Substitutions in a nanobody designed against a Bacillaceae thioesterase

The target is a thioesterase from Bacillaceae, possibly a single domain of it: MHEFEVNVRFSETDAFGPINNTSYFIYLEEARMKFFEALDLTTDAQPWSFLLASTNCNFTAQGYFNQLLTIRTSLTKVGTKSCDISHEILCSQTGEIIAKGHAVLVCYNFATQKSEPIPEKMKEKLISEIVLH

The starting nanobody, numbered sequentially rather than by an antibody scheme: QVQLVESGGGLAQAGGSLRLSCAASGRTLSLYAVAWFRQPPGKEREFVAAGGRYGFGTYYADSVKGRFTISRDNAKNTVYLQMNSLKPEDTAVYYCAASTDGLGVKAEYFSYWGQGTQVTVSS

The predicted pose of the binder on its target:
Amino acid sequence: MHEFEVNVRFSETDAFGPINNTSYFIYLEEARMKFFEALDLTTDAQPWSFLLASTNCNFTAQGYFNQLLTIRTSLTKVGTKSCDISHEILCSQTGEIIAKGHAVLVCYNFATQKSEPIPEKMKEKLISEIVLH
Amino acid sequence: QVQLVESGGGLAQAGGSLRLSCAASGRTLSLYAVAWFRQPPGKEREFVAAGGRYGFGTYYADSVKGRFTISRDNAKNTVYLQMNSLKPEDTAVYYCAASTDGLGVKAEYFSYWGQGTQVTVSS
């Protein structure tokens, strides 16, 4: 599990009030980026990447301007060509869950423009990060 | 909404080396697929090198494979092109580009572009 903190900025809210819903997806994408950075994955000279195949976010409370949020990111499944990521967004001070998210990423060859199996070395690293529930 | 600025171009001798930098602002570059393109004098823009989203994967045009290396420094929000064993045919304006989708390596897949930096390789 990886944690990423963000201070809610003015531009991410509706008139200094609640966070607008589209900003939550931006926070989740940044959290995924930080998660993969923390894995320090070495790439071969192979033209693959992850594409976002699907994502959702369920809102259970409101967040507000100038709030400190903690975003938890966990890898929950590693398939042949895909992996599943879950997210929780919490108020850092109270621990209240504000939102829960999910993403499916697909291993994609951007030279051939086709999905491919996750490279073996990468797959081993990803499997070691799975959080069982 | 990402802004890209290239630097590091200039004059080099054949067989020499240069490193190009592309500094990003506005958004975190790790969220993007990144690429280097070049436009030789009197020719259309052509693909040089690409890096996938989140820093996964690389791909090189055959003409630069083994000589050029794309890399990133996420702490500096910067992507690099290390150019070794330079040839006069490498003379071009080099452009840094970014794509939110990472769908391919053709210029049409890239929505954000720098202004370019000139590289001139003399024989």
């Amino acid at each position: 599990m990886h944690e990423f903190e963000v201070n809610v900025r003015f531009s991410e809210t509706d008139a200094f009030g609640p966070i607008n819903n589209t900003s939550y997806f931006i926070y989740l994408e940044e959290a995924r980026m930080k998660f993969f950075e923390a894995l320090d994955l070495t790439t071969d000279a192979q033209p693959w990447s992850f594409l976002l195949a699907s994502t959702n976010c369920n809102f259970t409370a409101q967040g507000y301007f100038n709030q400190l949020l903690t975003i938890r990111t966990s890898l929950t499944k590693v398939g042949t060509k895909s992996c599943d990521i879950s997210h929780e967004i919490l108020c850092s001070q109270t621990g209240e869950i504000i939102a829960k998210g999910h993403a499916v990423l697909v291993c994609y060859n951007f030279a051939t423009q086709k999905s491919e199996p996750i490279p073996e070395k990468m797959k081993e690293k990803l499997i070691s990060e799975i959080v069982l529930h | 909404q990402v802004q890209l600025v290239e630097s590091g171009g200039g004059l080099a001798q054949a067989g020499g080396s240069l490193r190009l930098s592309c500094a990003a602002s506005g958004r975190t570059l790790s969220l993007y697929a990144v690429a280097w393109f070049r436009q030789p004098p009197g020719k259309e823009r052509e693909f040089v090198a690409a890096g996938g989203r989140y820093g996964f994967g690389t791909y090189y045009a055959d003409s630069v494979k083994g000589r050029f290396t794309i890399s990133r420094d996420n702490a500096k929000n910067t992507v690099y092109l290390q150019m070794n064993s330079l040839k006069p045919e490498d003379t071009a304006v080099y452009y840094c580009a970014a794509s939110t989708d990472g769908l391919g390596v053709k210029a049409e897949y890239f929505s954000y572009w720098g202004q370019g930096t000139q590289v001139t390789v003399s024989s």

All structures and binding effects described here are computed, not measured.

The first variant changes the binder's Ser30 to Pro in CDR1 and Arg53 to Lys in CDR2. Ser30 rests on target Met33, while Arg53 forms a salt bridge with target Glu29 and a hydrogen bond to the backbone at Ser49. With both substitutions, the predicted association seems to improve, and this variant becomes the reference. Pro30 stays on Met33, Lys53 keeps only the salt bridge, and binder Phe56 gains contact with Ser49. Proline may steady the loop, but neither substitution can be credited alone.

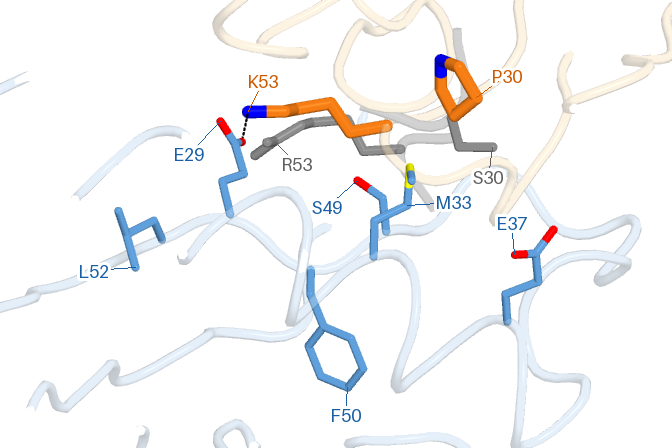
Ser30 to Pro and Arg53 to Lys near target Glu29, Met33 and Ser49, with old side chains gray, new ones orange and target residues blue. In every panel, a dashed line is a polar contact in that particular model; the text counts only contacts that most of the models share.

Next come Asp101 to Ala and Leu103 to Asn in CDR3. Asp101 grazes target Leu51, and Leu103 makes backbone hydrogen bonds with target Tyr108 and Gln113. With these introduced, predicted affinity falls sharply, and the complex cannot be modelled reliably. A polar asparagine may suit this largely nonpolar patch poorly, though losing Asp101 could also matter.

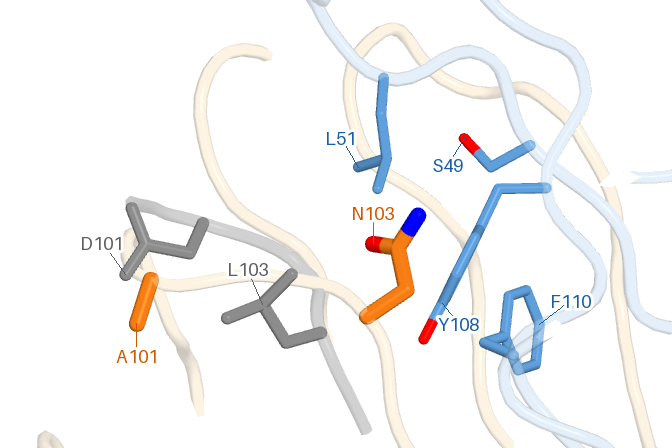
Asp101 to Ala and Leu103 to Asn near target Leu51, Tyr108 and Phe110.

Pro30, which lies against target Met33, is changed to Tyr. This is predicted to weaken binding greatly. The tyrosine touches both Met33 and Glu37, so lost contact is not the explanation. The position may prefer a compact residue.

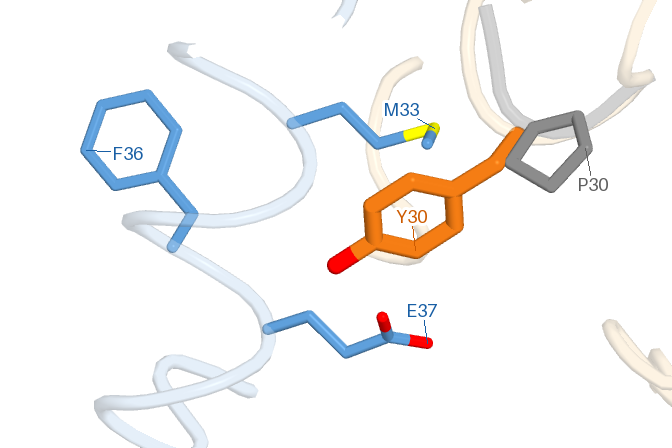
Pro30 to Tyr beside target Met33, Phe36 and Glu37.

Gly104 to Asp alters a CDR3 residue that only brushes target Phe110 and Gln113. The computed verdict is a large loss, with no dependable binding geometry. There may be little room for a side chain here.

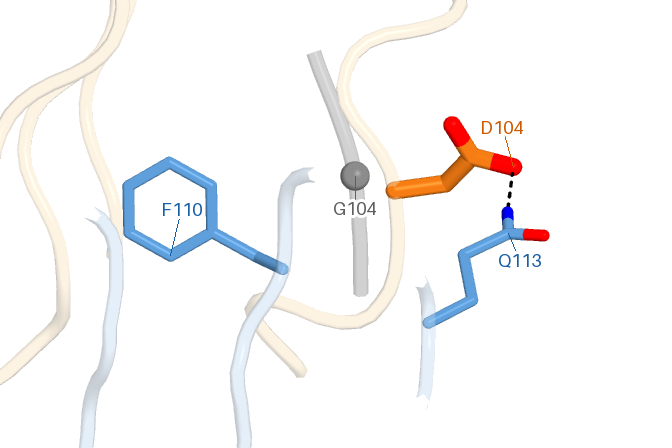
Gly104 to Asp beside target Phe110 and Gln113.

The next variant pairs Pro30 to Asp with Tyr109 to Ile. Pro30 contacts target Met33, and Tyr109, in CDR3, hydrogen-bonds to target Gln113. The modelled association deteriorates badly, leaving the binder's placement uncertain. Isoleucine cannot make the side-chain hydrogen bond, and aspartate brings negative charge to an acidic target helix, so either could be responsible.

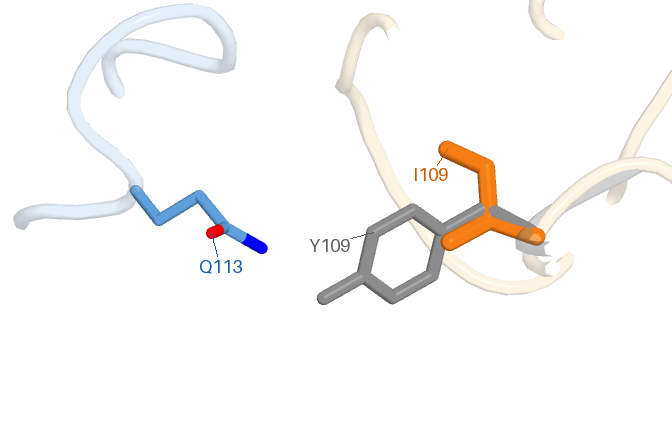
Tyr109 to Ile near target Gln113, with the variant laid onto the reference pose.

Lys53 to Arg is combined with Leu103 to Lys. Lys53 pairs with target Glu29, and Leu103 has its backbone bonds to target Tyr108 and Gln113. Predicted affinity drops steeply, and no convincing complex emerges. Since the starting design accommodates Arg53, suspicion falls on the charge at 103, although it is not tested alone.

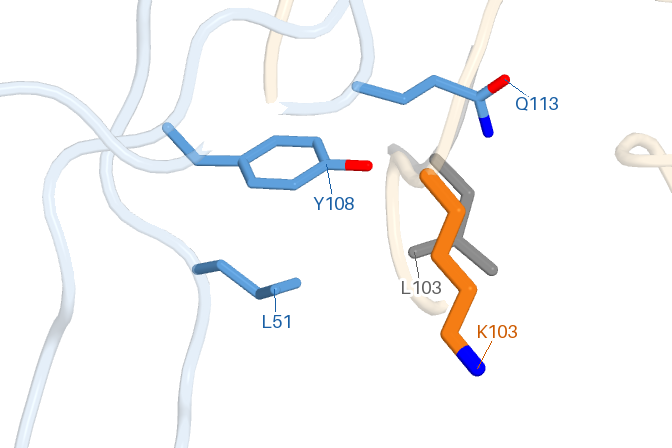
Leu103 to Lys near target Leu51, Tyr108 and Gln113.

Phe56 to Leu changes a CDR2 residue nestled among target Phe36, Leu41, Trp48, Ser49 and Phe50. Binding is predicted to stay about the same, and the reference keeps Phe56. Leucine holds all these contacts except Phe36, which suggests that the pocket needs hydrophobic bulk but not necessarily a ring.

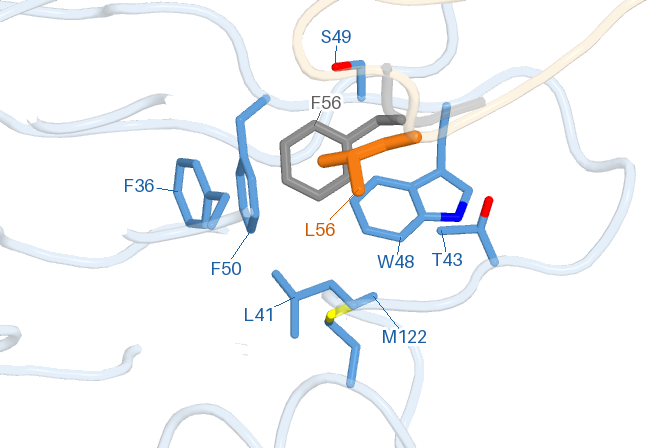
Phe56 to Leu among target Phe36, Leu41, Trp48 and Phe50.

Gly55 to Pro, in CDR2, is tried with Leu103 to Lys. Gly55 skims target Thr42 and Thr43, while Leu103 is bonded through the backbone to target Tyr108 and Gln113. The prediction is a heavy loss, without a trustworthy pose. Lys103 is common to this result and the earlier one, but proline could also distort the turn leading into Phe56.

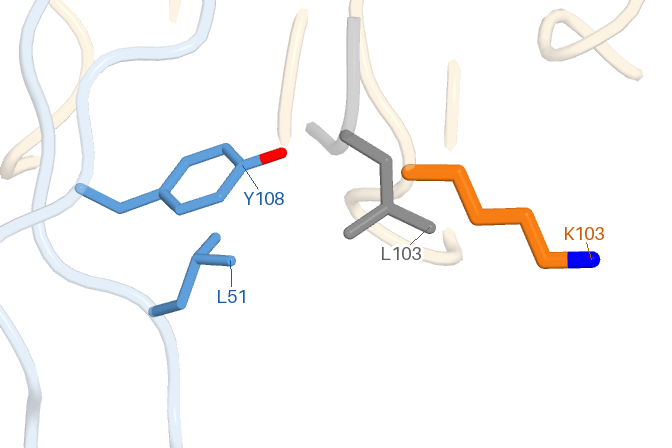
Leu103 to Lys near target Leu51 and Tyr108, with the variant laid onto the reference pose.

Gly102 to Phe adds a ring in CDR3 where the glycine lightly touches target Leu51, Tyr108 and Phe110. The predicted association deteriorates markedly. Phe102 packs against Phe110, but binder Thr28 and Leu31 lose target Met33, and binder Arg27 approaches the like-charged target Arg9. The ring appears to gain a local contact at the cost of shifting the binder.

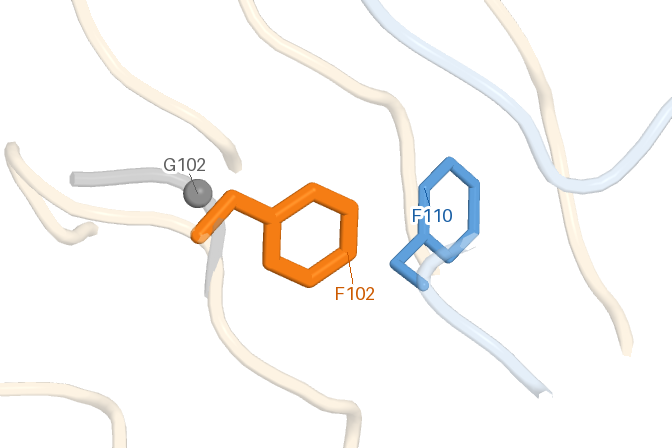
Gly102 to Phe beside target Phe110.

Gly104, at the edge of target Phe110 and Gln113, now goes to Thr. Computed affinity falls a long way, and the binder has no well-defined placement. Because a neutral residue fares like aspartate, the likely problem is crowding or a backbone shape that needs glycine, rather than charge.

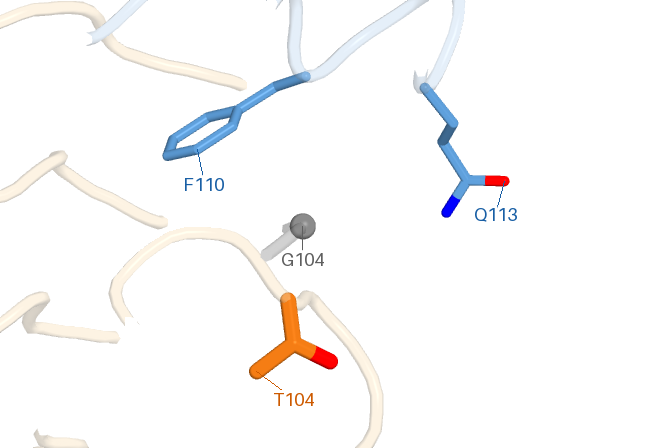
Gly104 to Thr beside target Phe110 and Gln113.

Leu31 to Glu, in CDR1, comes with Gly102 to Tyr. Leu31 lies across target Glu29, Glu30 and Met33, and Gly102 grazes target Leu51, Tyr108 and Phe110. The pair is predicted to weaken binding severely and yields no reliable structure. Glu31 would face two negative charges, and Tyr102 resembles the phenylalanine already tried, so both are plausible causes.

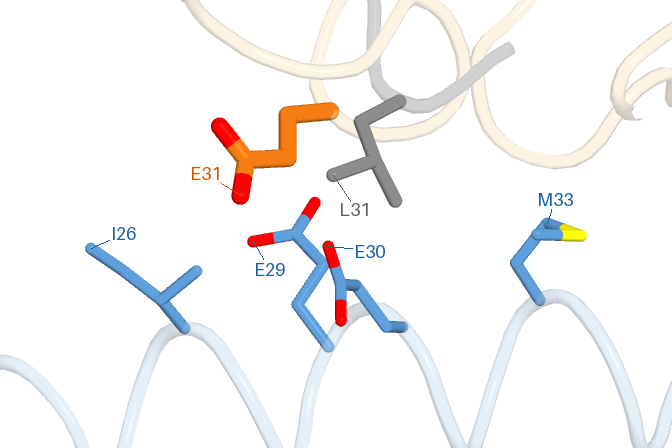
Leu31 to Glu near target Ile26, Glu29, Glu30 and Met33.

Gly52 to Ala adds a methyl group in CDR2, where the glycine makes faint contact with target Ser49 and Phe110. The computed verdict is neutral, and Gly52 is retained. Alanine packs against both residues, so there seems to be room for it but little benefit.

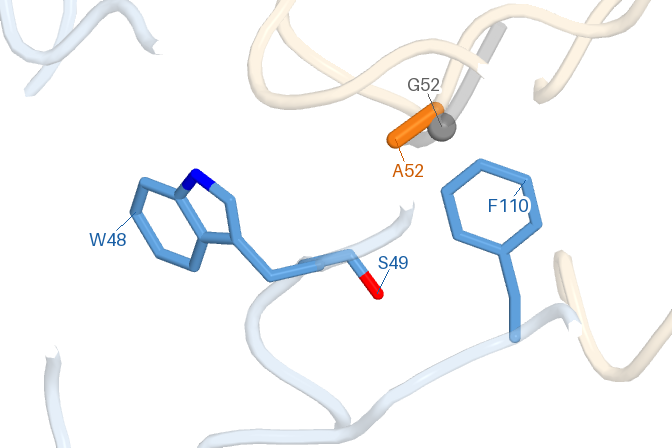
Gly52 to Ala near target Trp48, Ser49 and Phe110.

The binder's Leu29, a CDR1 residue with no persistent target contact, is changed to Phe. The predicted association improves, and this variant becomes the reference, carrying Pro30, Lys53 and Phe29. Phe29 makes no lasting contact either, but binder Arg27 now forms salt bridges with target Glu12 and Glu30, while coming close to target Arg9. Binder Thr28 leaves target Met33, and framework Asn74 loses its hydrogen bond to target Glu37. The larger side chain probably repacks CDR1 from within, and the new salt bridges may outweigh those costs.

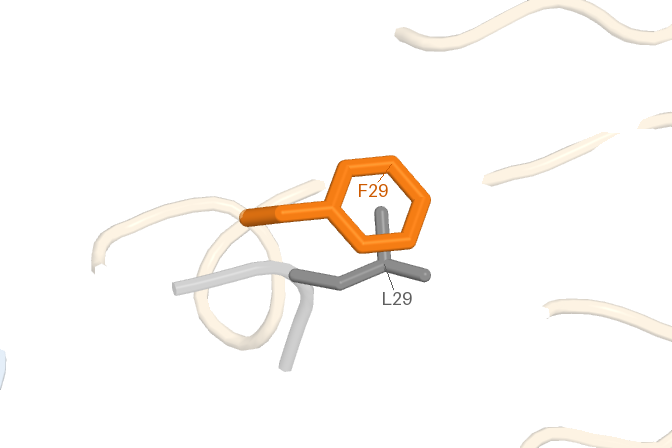
Leu29 to Phe in the binder, with no target residue close enough to be drawn.

Gly102 to Pro is next; in the new reference, this glycine just reaches target Tyr108 and Phe110. Modelled affinity falls substantially. Pro102 brushes only Tyr108, and although binder Tyr54 gains target Phe36, binder Gly57 loses its backbone hydrogen bond with target Trp48. As with phenylalanine, replacing this glycine seems to disturb the fit well beyond CDR3.

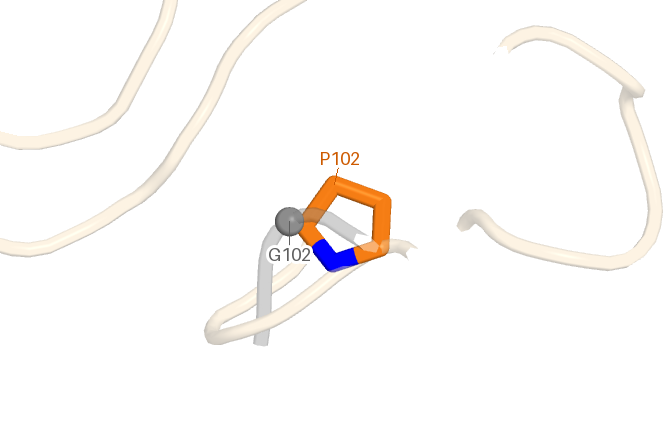
Gly102 to Pro in the binder, with no target residue near enough to be shown.

Leu31 to Phe enlarges the residue covering target Glu29, Glu30 and Met33. This is predicted to weaken binding. Phe31 touches the same residues, and binder Asn74 even regains its bond to target Glu37, so the contacts do not explain the decline. Leucine may simply fit the helix surface better.

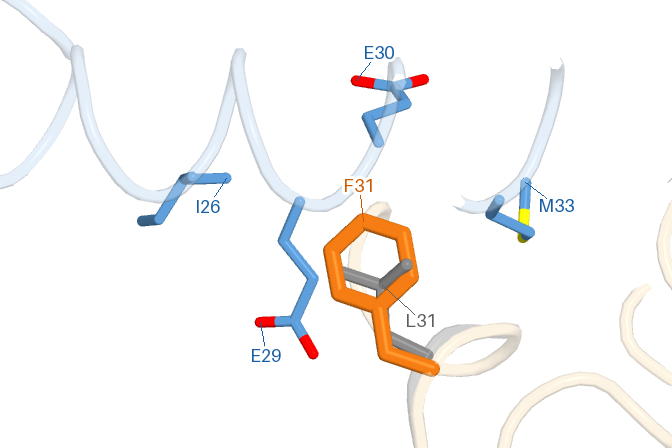
Leu31 to Phe near target Ile26, Glu29, Glu30 and Met33.

Gly57 to Arg replaces the CDR2 residue whose backbone pairs with that of target Trp48. The computed result is a major loss, with no credible bound arrangement. Such close approach of the two backbones probably leaves no space for a long, charged side chain.

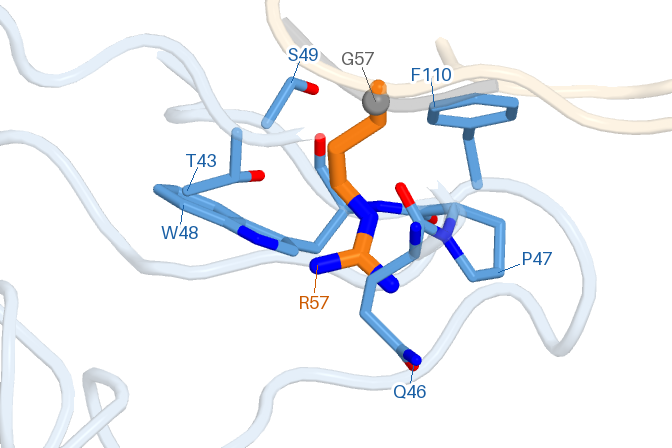
Gly57 to Arg near target Gln46, Pro47, Trp48 and Phe110, with the variant laid onto the reference pose.

Phe56 to Trp is combined with Leu103 to Asp. Phe56 contacts target Phe36, Leu41, Thr42, Trp48, Ser49 and Phe50, while Leu103 packs on target Leu51 and keeps its backbone bonds to Tyr108 and Gln113. The predicted association deteriorates greatly. Trp56 retains the pocket contacts apart from Thr42, whereas Asp103 trades the leucine's contacts for a hydrogen bond to target Ser49 and contact with Phe110. That rearrangement points to position 103, though the tryptophan may contribute.

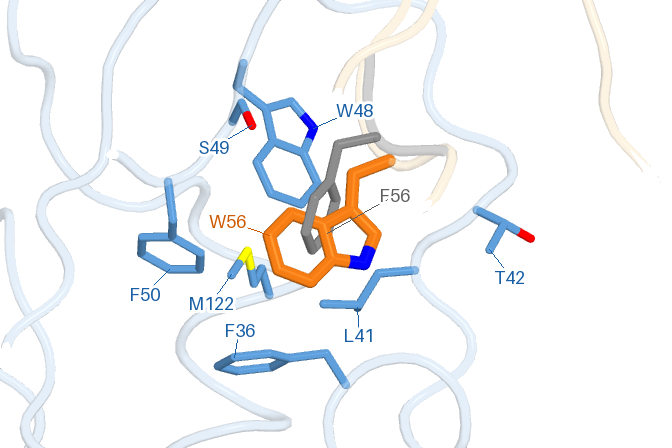
Phe56 to Trp among target Phe36, Leu41, Trp48 and Phe50.

Lys53 to Arg is paired with Gly102 to Pro. Lys53 forms the salt bridge to target Glu29, and Gly102 skims target Tyr108 and Phe110. Predicted affinity falls sharply. Arg53 keeps the bridge and restores the bond to target Ser49, but Pro102 has no stable contact. Binder Tyr54 gains target Arg32 and Phe36, and Asp101 gains target Leu51, while Gly57 loses its bond to Trp48 and Tyr109 its packing on Gln113. Pro102 alone also costs the Trp48 bond and a large predicted drop, making it the likely cause.

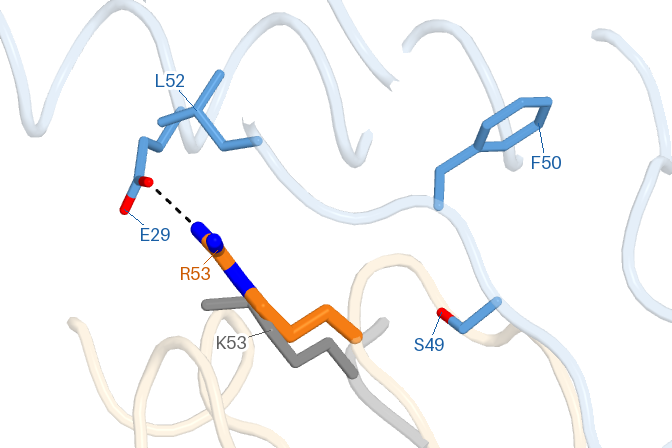
Lys53 to Arg near target Glu29, Ser49 and Phe50.

The best design overall carries Leu29 to Phe, Ser30 to Pro and Arg53 to Lys. It is predicted to bind far better than the starting nanobody, although its modelled interface is only moderately certain.

Its sequence is: QVQLVESGGGLAQAGGSLRLSCAASGRTFPLYAVAWFRQPPGKEREFVAAGGKYGFGTYYADSVKGRFTISRDNAKNTVYLQMNSLKPEDTAVYYCAASTDGLGVKAEYFSYWGQGTQVTVSS

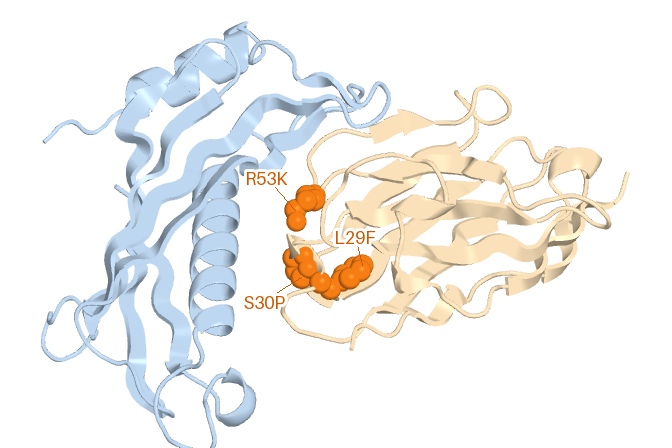
The final complex, with the target pale blue, the binder pale orange and the side chains that differ from the start as orange spheres.

Along the target's acidic helical face, the predictions favor positive charge and modest nonpolar side chains. Binder Arg27 pairs with target Glu12 and Glu30, apparently helped by Phe29 within the loop, and Lys53 pairs with target Glu29. Binder Pro30, Leu31 and Tyr54 cover target Met33. Aromatic rings at 30 or 31 are disfavored, and acids there are suspect, though tested only alongside other substitutions.

In the pocket lined by target Phe36, Leu41, Trp48 and Phe50, the predictions favor a hydrophobic residue at binder position 56, with Phe and Leu about equal. Beside it, binder Gly57 and Thr58 make backbone bonds with target Trp48 and Gln46, and 57 is best left as glycine.

In CDR3, the predictions favor keeping Leu103 against target Leu51, with its backbone bonds to Tyr108 and Gln113, along with Val105 on target Phe110 and Tyr109 at target Gln113. Every variant with a polar or charged residue at 103 fares much worse, although each has another substitution too. Glycine is preferred at 102 and 104: these residues hardly touch the target, yet every replacement tried comes with a large predicted loss.